# A helical minibinder against a SigE family sigma factor

A tyrosine sits on the helical surface of this target, with phenylalanines on one side and acidic residues on the other. Its ring offers a platform for nonpolar side chains and its neighbours offer partners for positive ones. The target is a SigE family RNA polymerase sigma factor from Actinomycetota, possibly a single domain of it.

Target sequence: MSTTDASLAARADMITLGERMTFEELYAEQYRSMLRLAHALVDTREQAEEVVQDSFAAIYERFDRLDHPTAYLRTTVVNGCRRVLRRRMLLRRQPTPPGEDGSLGYNHVVDAIKRLPHKQRSMIVLRYDLQLTDAEIAATLGIPIGTVKSTLHRALAALRKELPDAR

Starting binder, 69 residues: DELREFLRRLDPEEFMRWIMEEARQFMAENAPGGSPEEQRRARREFRPEFRRYFRLHRQARREERRRRR

Predicted starting complex, target first:
């Protein structure tokens, strides 16, 4: 027992890293919110599902090396959504037809968010659905924190014009 | 074919539980009680299957939606 200090160190590491989650916990805690984030950023539920599943698959191998797996996942999802939208622009422009997804066609707030420019759209979802701070949003999107405040203000103004009875 | 039919029935949460169990079985077979380095190597070796299962599930779900049109 006393010669097995590595076992005690491993237990101490778990206690010291008591905030560290498992991959299963990451999935259970984040899947639905990442799907909501992605669906707000891309055109269809199928595209959102693809981005989120690809994102989880991409971090699976490196998960044990990530200090902040939730933050890494968010950035991976946002970047995946950018790739989907960039591919759409290169091939053709395609507005999201009403009812194409069918499964979420009753959410008019999501539709209004989708009409925002991508950066504003991302910030609204990150701020109000995921409750990130301005610093966390800036890190996720790779932009200066001062840009977050001004861009979010413009995004809110645009949404207020489209959703005048928002509570 | 049989795998695709099975996967077709899984919603995304059910699929994730299933694929995590497949990953655990692979780890148990290929890195039992292994060091962190052995575990990372085994996860890297499983990564192609992990990605393939995601693609098959996505494909099977798309085919199911077409059948309902």
């Amino acid at each position: 027992m006393s010669t097995t200090d590595a076992s005690l160190a491993a237990r101490a590491d778990m206690i010291t890293l008591g905030e560290r989650m498992t991959f299963e916990e990451l999935y259970a805690e984040q899947y639905r919110s990442m799907l909501r984030l992605a669906h707000a950023l891309v055109d269809t539920r199928e595209q959102a599902e693809e981005v989120v599943q690809d994102s989880f698959a991409a971090i699976y191998e490196r998960f044990d090396r990530l200090d902040h797996p939730t933050a890494y996942l968010r950035t991976t999802v946002v970047n995946g959504c950018r790739r989907v939208l960039r591919r759409r622009m290169l091939l053709r422009r395609q507005p999201t037809p009403p009812g194409e997804d069918g499964s979420l066609g009753y959410n008019h707030v999501v539709d209004a968010i989708k009409r925002l420019p991508h950066k504003q759209r991302s910030m609204i979802v990150l701020r109000y659905d995921l409750q990130l701070t301005d610093a966390e949003i800036a890190a996720t999107l790779g932009i200066p924190i001062g840009t977050v405040k001004s861009t979010l203000h413009r995004a809110l103004a645009a949404l207020r014009k489209e959703l005048p009875d928002a509570r | 074919d049989e795998l695709r039919e099975f996967l077709r029935r899984l919603d995304p949460e059910e699929f994730m539980r299933w694929i995590m169990e497949e990953a655990r079985q692979f780890m148990a077979e290929n890195a039992p009680g292994g060091s962190p380095e052995e575990q990372r190597r085994a996860r890297r070796e499983f990564r192609p299957e992990f990605r393939r299962y995601f693609r098959l599930h996505r494909q099977a779900r798309r085919e199911e939606r077409r059948r309902r049109r």

Every structure and outcome described here was computed, and none was measured.

The binder met the site with its second and third helices. From the second, Met16, Met20 and Ala23 lay against the target's Tyr27, Phe23 and Tyr60, respectively. From the third, Phe46 and Phe50 also met Tyr60, Phe54 covered Gln53 and Ala57, and a series of arginines faced acidic residues from Glu46 to Asp64. Each round tested one mutation on the baseline, the best design up to that point.

## 1. Arginine 40 to histidine

Arginine 40 to histidine proved neutral for predicted binding. The binder's Arg40, on the third helix, had rested against the target's Asp64 and Arg65, bringing like charges close together. Histidine kept the contact with Arg65 and gave up Asp64. Relief from repulsion may have offset the lost contact. The baseline was unchanged.

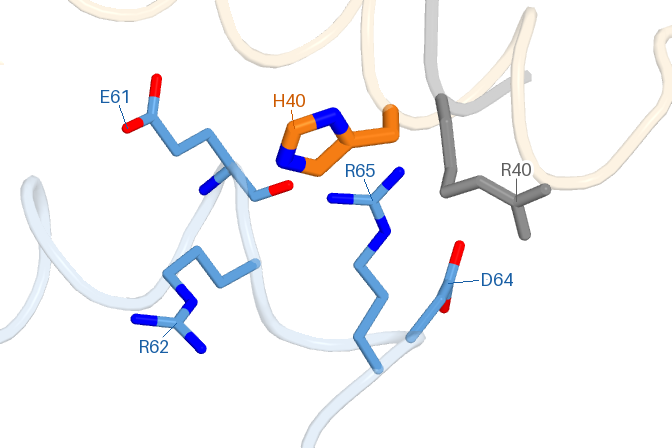
Arginine 40 to histidine, with the old side chain in gray, the new one in orange, and target residues including Asp64 and Arg65 in blue. Each close-up shows one of several predicted models, with close polar atoms joined by dashes; the text follows the consensus of the predictions, so the two can differ.

## 2. Methionine 27 to threonine

The methionine 27 to threonine variant, modelled with the target, seemed no different as a binder. Met27, on the binder's second helix, had only grazed the target's Tyr60. The shorter threonine made no lasting contact, while the binder's Met20 picked up the target's Tyr27. So marginal a contact was apparently dispensable, and the baseline stood.

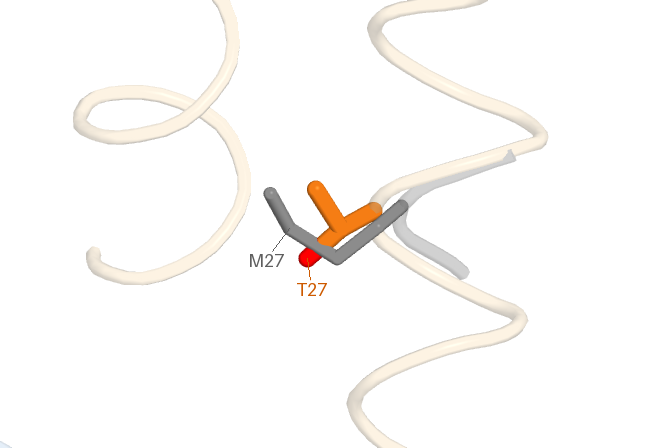
Methionine 27 to threonine, with the old binder laid onto the new pose and no target residue near enough to draw.

## 3. Arginine 24 to glutamine

With arginine 24 changed to glutamine, predicted binding stayed about where it was. The binder's Arg24, on the second helix, had formed a salt bridge with the target's Glu24, which the uncharged glutamine merely brushed. Exposed ion pairs often contribute little, because water solvates the separated charges well, and that may have applied here. Arginine was retained.

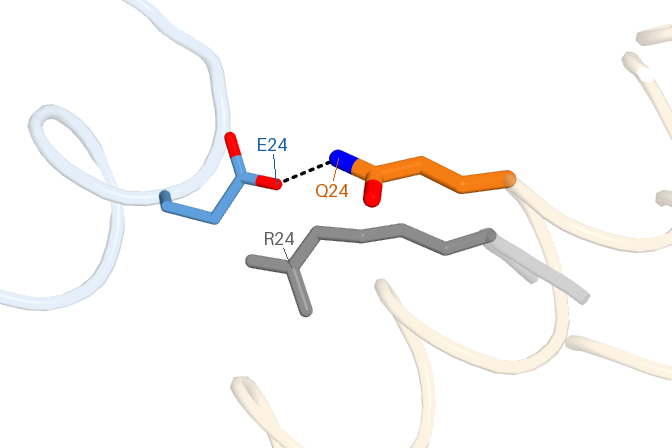
Arginine 24 to glutamine, beside the target's Glu24.

## 4. Phenylalanine 54 to isoleucine

Phenylalanine 54 to isoleucine signalled a possible gain in predicted affinity. The ring, on the binder's third helix, had lain against the target's Gln53 and Ala57, and isoleucine touched both only lightly. New contacts appeared on the second helix instead: Glu13 and Met16 met the target's Tyr31, and Met20 met its Tyr27.

A compact side chain may have let the neighbouring helix settle more closely onto the target's aromatic residues. Ile54 entered the baseline.

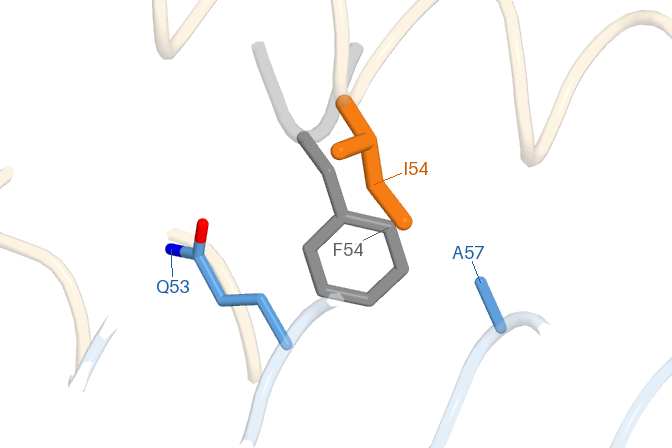
Phenylalanine 54 to isoleucine, with the target's Gln53 and Ala57.

## 5. Phenylalanine 50 to valine

Phenylalanine 50 to valine counted as a loss for predicted binding. From the middle of the binder's third helix, Phe50 had spanned the target's Phe23, Ala57 and Tyr60. Valine kept the latter two but did not reach Phe23. The binder's Arg58 traded a hydrogen bond to the target's Gln53 for a salt bridge with Glu50, and its Glu13 gained a backbone hydrogen bond with the target's Tyr27.

These polar gains did not compensate. Valine was probably too short to fill this nonpolar space, and Phe50 stayed.

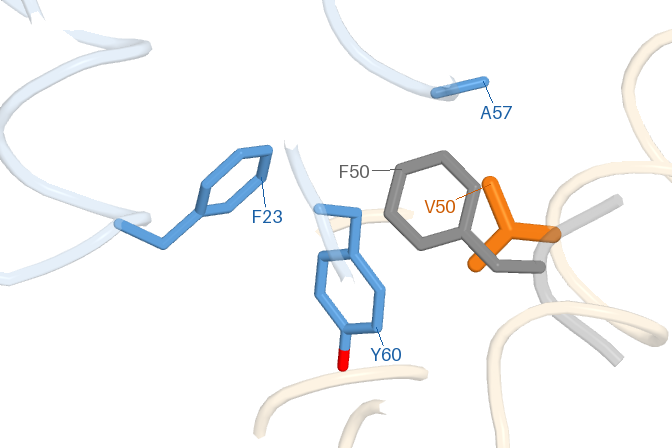
Phenylalanine 50 to valine, among the target's Phe23, Ala57 and Tyr60.

## 6. Phenylalanine 46 to leucine

The phenylalanine 46 to leucine variant appeared, in the model, to be a far weaker binder. Phe46, one helical turn from Phe50, had rested on the target's Tyr60. With leucine the binder could not be placed reliably, so no new contacts could be read. Leucine preserves hydrophobicity but lacks a broad, flat face, which suggests that the ring mattered, either against Tyr60 or in supporting the binder's own fold. The mutation was discarded.

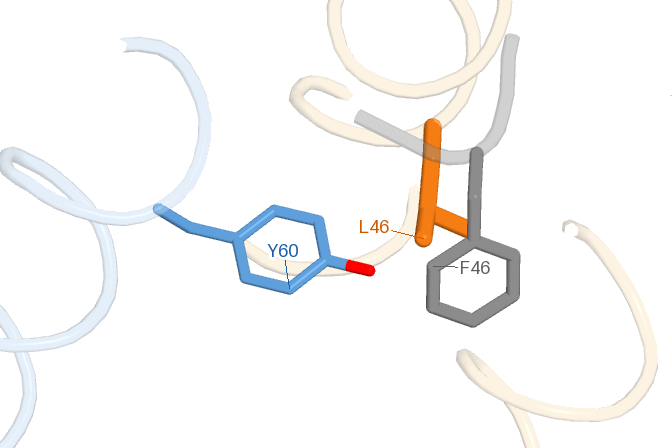
Phenylalanine 46 to leucine, beside the target's Tyr60.

## 7. Glutamine 39 to arginine

When glutamine 39 became arginine, predicted binding improved. Both side chains, near the start of the binder's third helix, made only glancing contact with the target's Asp64, and the binder's Met20 lost its contact with the target's Glu24. The contacts therefore did not explain the gain. A long, positive side chain near an aspartate could plausibly have added electrostatic attraction without close packing. Arg39 joined Ile54 in the baseline.

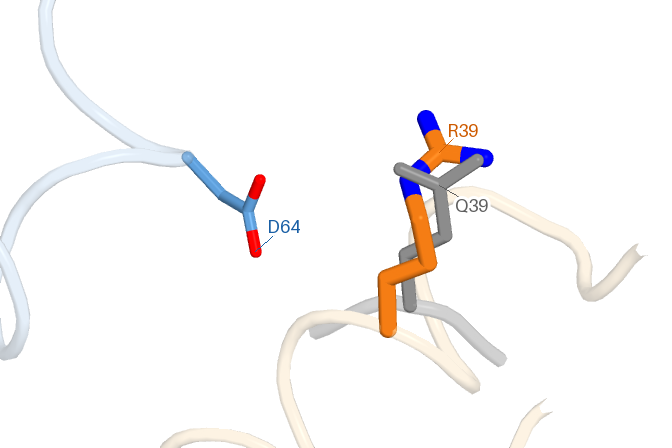
Glutamine 39 to arginine, near the target's Asp64.

## 8. Isoleucine 54 to leucine

Isoleucine 54 to leucine pointed to a possible drop in predicted affinity. In this baseline Ile54 lay against the target's Gln53, and leucine did the same. The losses came elsewhere, as the binder's Phe50 parted from the target's Phe23 and its Arg40 from Asp64.

The two isomers differ in where they branch. Isoleucine holds its bulk near the backbone, whereas leucine, like the original phenylalanine, carries it farther out and may have nudged the helix out of place. Isoleucine was kept.

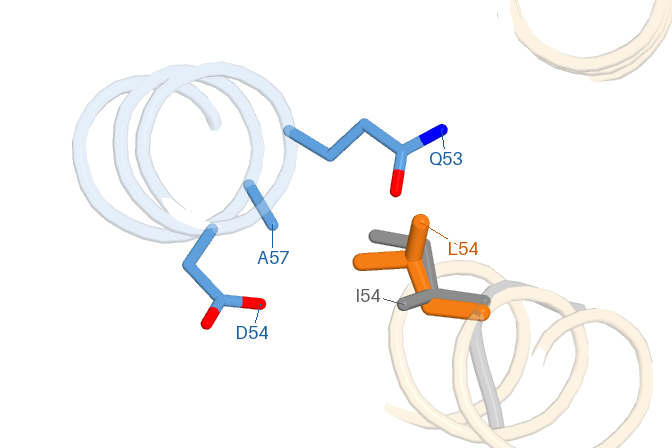
Isoleucine 54 to leucine, with the target's Gln53, Asp54 and Ala57.

## 9. Methionine 16 to phenylalanine

Methionine 16 to phenylalanine amounted to a large loss for predicted binding. Met16, on the binder's second helix, had nestled among the target's Tyr27, Tyr31, Gln53 and Phe56. Phenylalanine retained only Tyr27.

The disturbance spread along the binder. Met20 shifted from the target's Tyr27 to Glu24, and Arg58 lost its hydrogen bond to the backbone of the target's Glu50. Arg47 exchanged its salt bridge with Glu61 for a hydrogen bond to that residue's backbone and a contact with Tyr60. A flexible, unbranched methionine could presumably follow a recess that a rigid ring could not. Met16 remained.

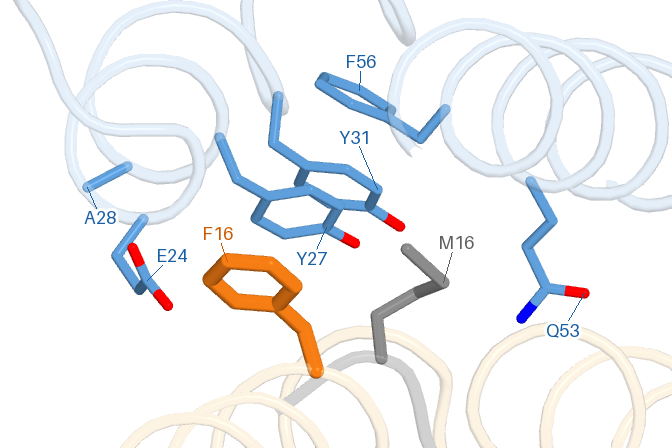
Methionine 16 to phenylalanine, among target residues including Tyr27, Tyr31, Gln53 and Phe56.

## 10. Arginine 47 to glycine

The arginine 47 to glycine variant, modelled in the complex, seemed a stronger binder. Arg47, on the third helix, had lain against the target's Glu61 and formed a salt bridge with it. Glycine only skimmed Tyr60 and Glu61, while the binder's Arg43 gained a contact with the target's Asp64.

The result ran against expectation, since glycine both removed an ion pair and tends to destabilise helices. Clearing a bulky side chain may have allowed a closer approach, although the contacts gave only modest support for this. Gly47 was carried forward with Arg39 and Ile54.

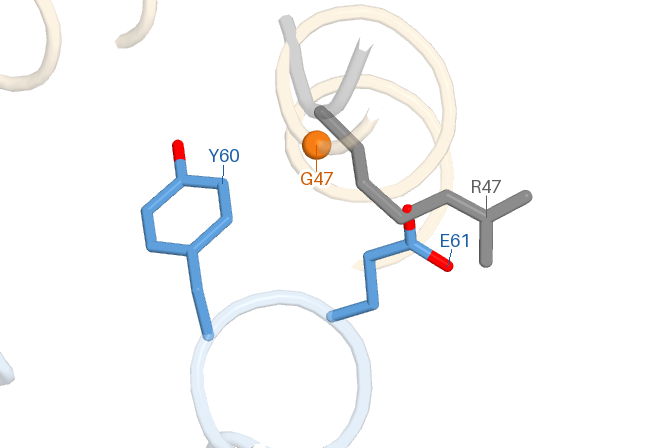
Arginine 47 to glycine, opposite the target's Tyr60 and Glu61.

## 11. Glutamate 45 to valine

With glutamate 45 changed to valine, predicted binding became far worse. Glu45, on the binder's third helix, had made no persistent contact with the target, yet the variant yielded no dependable pose. Interface contacts could not account for this. Valine is a poor helix former, and placing it two residues from the new glycine may have weakened the segment that presented Phe46. Glutamate might also have stabilised nearby arginines within the binder. The baseline kept Glu45.

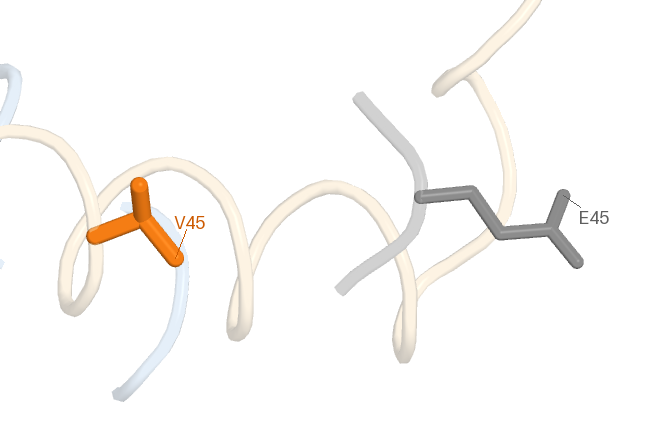
Glutamate 45 to valine, with the variant laid onto the earlier design's pose and no target residue near enough to draw.

## 12. Arginine 40 to glutamate

Arginine 40 to glutamate registered as probably neutral for predicted affinity. By now the binder's Arg40 only brushed the target's Asp64 and Arg65. Glutamate lay against Arg65 and formed a salt bridge with it, but this complementary pairing brought no clear benefit. Together with the histidine result, it suggested a peripheral position that was indifferent to charge. The baseline did not change.

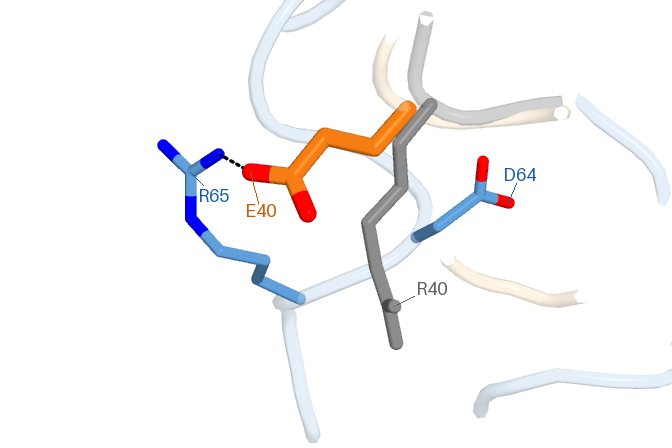
Arginine 40 to glutamate, with the target's Asp64 and Arg65.

## 13. Phenylalanine 50 to methionine

Phenylalanine 50 to methionine came out even for predicted binding. The binder's Phe50 had by this stage engaged the target's Phe23, Phe56, Ala57 and Tyr60, and methionine held only Ala57 and Tyr60.

Valine had kept those same partners and fared worse, though on an earlier baseline, so losing Phe23 could not be the whole explanation for that result. Methionine's greater length and better helix propensity may have made the difference. Phenylalanine stayed in place.

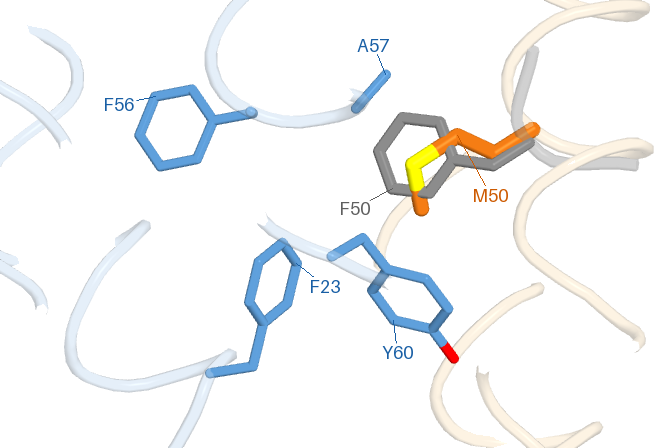
Phenylalanine 50 to methionine, among the target's Phe23, Phe56, Ala57 and Tyr60.

## 14. Isoleucine 19 to leucine

The isoleucine 19 to leucine variant looked much like the baseline as a modelled binder. Neither side chain, on the second helix, made sustained contact with the target. The same exchange had been costly at position 54, but away from the target's surface the branching seemed to matter little. Ile19 was retained.

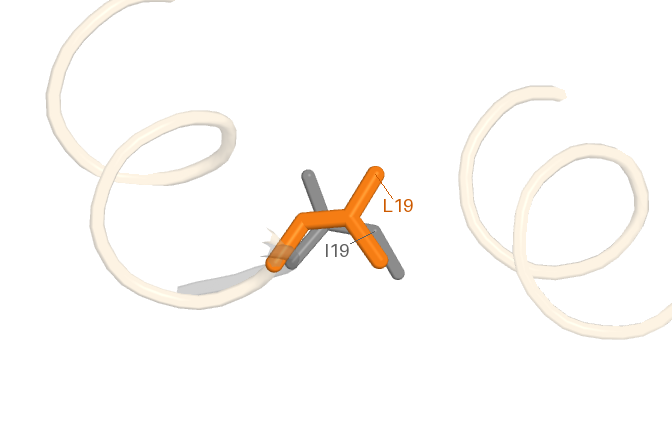
Isoleucine 19 to leucine, with no target residue near enough to draw.

## 15. Glutamate 22 to glutamine

When glutamate 22 became glutamine, predicted binding held steady. This position on the binder's second helix had no regular target partner in either form. Glutamine removed the charge while preserving size and a reasonable liking for helices, which probably explained the tolerance. The baseline stood.

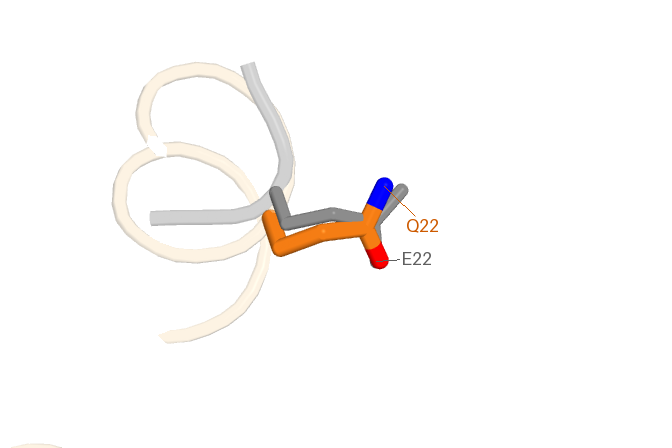
Glutamate 22 to glutamine, with no target residue within drawing range.

## 16. Arginine 39 to asparagine

Arginine 39 to asparagine raised the possibility of a large loss in predicted affinity. In the current baseline, the binder's Arg39 formed a salt bridge with the target's Asp64. With asparagine, no trustworthy arrangement of the complex emerged.

Charge may not have been the only factor, because earlier designs had docked with neutral glutamine here. Asparagine is shorter and less suited to helices, and the Arg39 salt bridge may have grown more important once Arg47 was gone. Arg39 was kept.

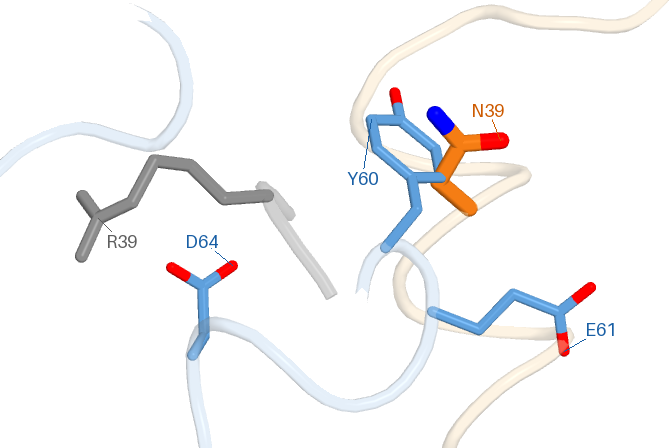
Arginine 39 to asparagine, with the variant laid onto the earlier design's pose near the target's Tyr60, Glu61 and Asp64.

## 17. Arginine 51 to lysine

Arginine 51 to lysine rated as neutral for predicted binding. Arg51, on the binder's third helix, had formed a salt bridge with the target's Glu61, whereas lysine lay against Ala57. Preserving the positive charge may have been enough, or that particular ion pair may have contributed little. Arginine remained.

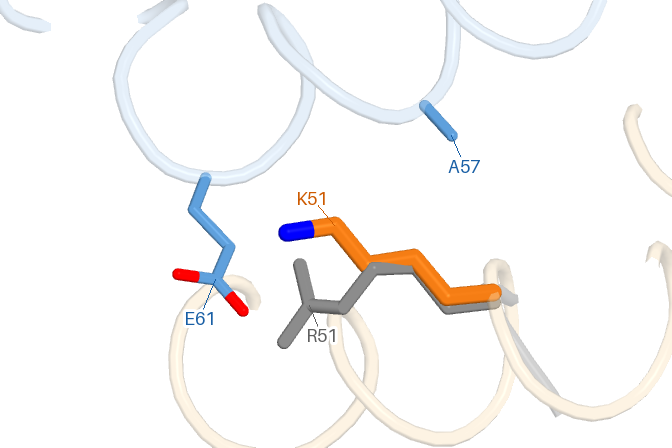
Arginine 51 to lysine, with the target's Ala57 and Glu61.

## The resulting design

The best design was the baseline established in round 10. It carried three mutations: glutamine 39 to arginine, arginine 47 to glycine and phenylalanine 54 to isoleucine. Its predicted binding was far better than that of the starting design, and its interface was modelled with confidence.

Final sequence: DELREFLRRLDPEEFMRWIMEEARQFMAENAPGGSPEERRRARREFGPEFRRYIRLHRQARREERRRRR

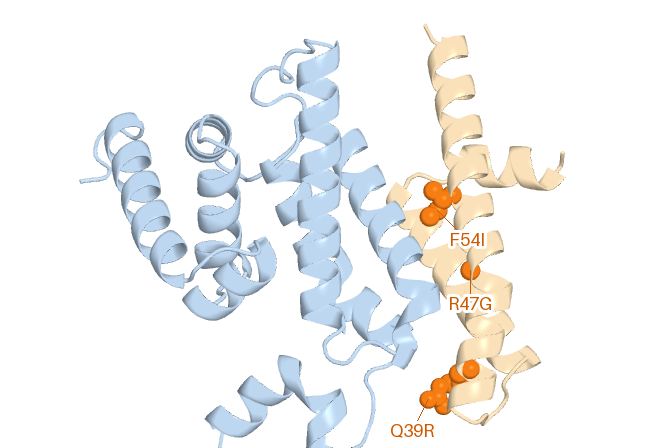
The whole final complex, with the target in pale blue, the binder in pale orange and the side chains that differ from the start as orange spheres.

## What the target asked of a binder

The predictions favored a nonpolar centre with carefully matched shapes. Binder position 16 suited a flexible methionine among the target's Tyr27, Tyr31, Gln53 and Phe56, supported by Met20 against Phe23, Tyr27 and Phe56. The target's Tyr60 was best served by phenylalanine at binder position 46 and a large nonpolar side chain, phenylalanine or methionine, at 50. Nearby, compactness helped: isoleucine was preferred at 54, and glycine over arginine at 47.

Around this centre, the models favored arginine at 39, which joined Arg43 in pairing with the target's Asp64. The binder's Arg51, Arg58 and Arg65 paired with the target's Glu61, Asp54 and Glu46, and its Glu13 with Arg32, although of these only Arg51 was varied. Salt bridges were an unreliable guide on their own, since adding one at 40 or removing one at 24 or 51 changed little. Positions 19, 22 and 27 also tolerated the mutations tried.

The predictions argued against phenylalanine at 16, asparagine at 39, leucine at 46 or 54, and valine at 50. They also argued against valine at 45, a position with no lasting target contact, which suggested that the helix presenting the interface needed as much care as the contacts themselves.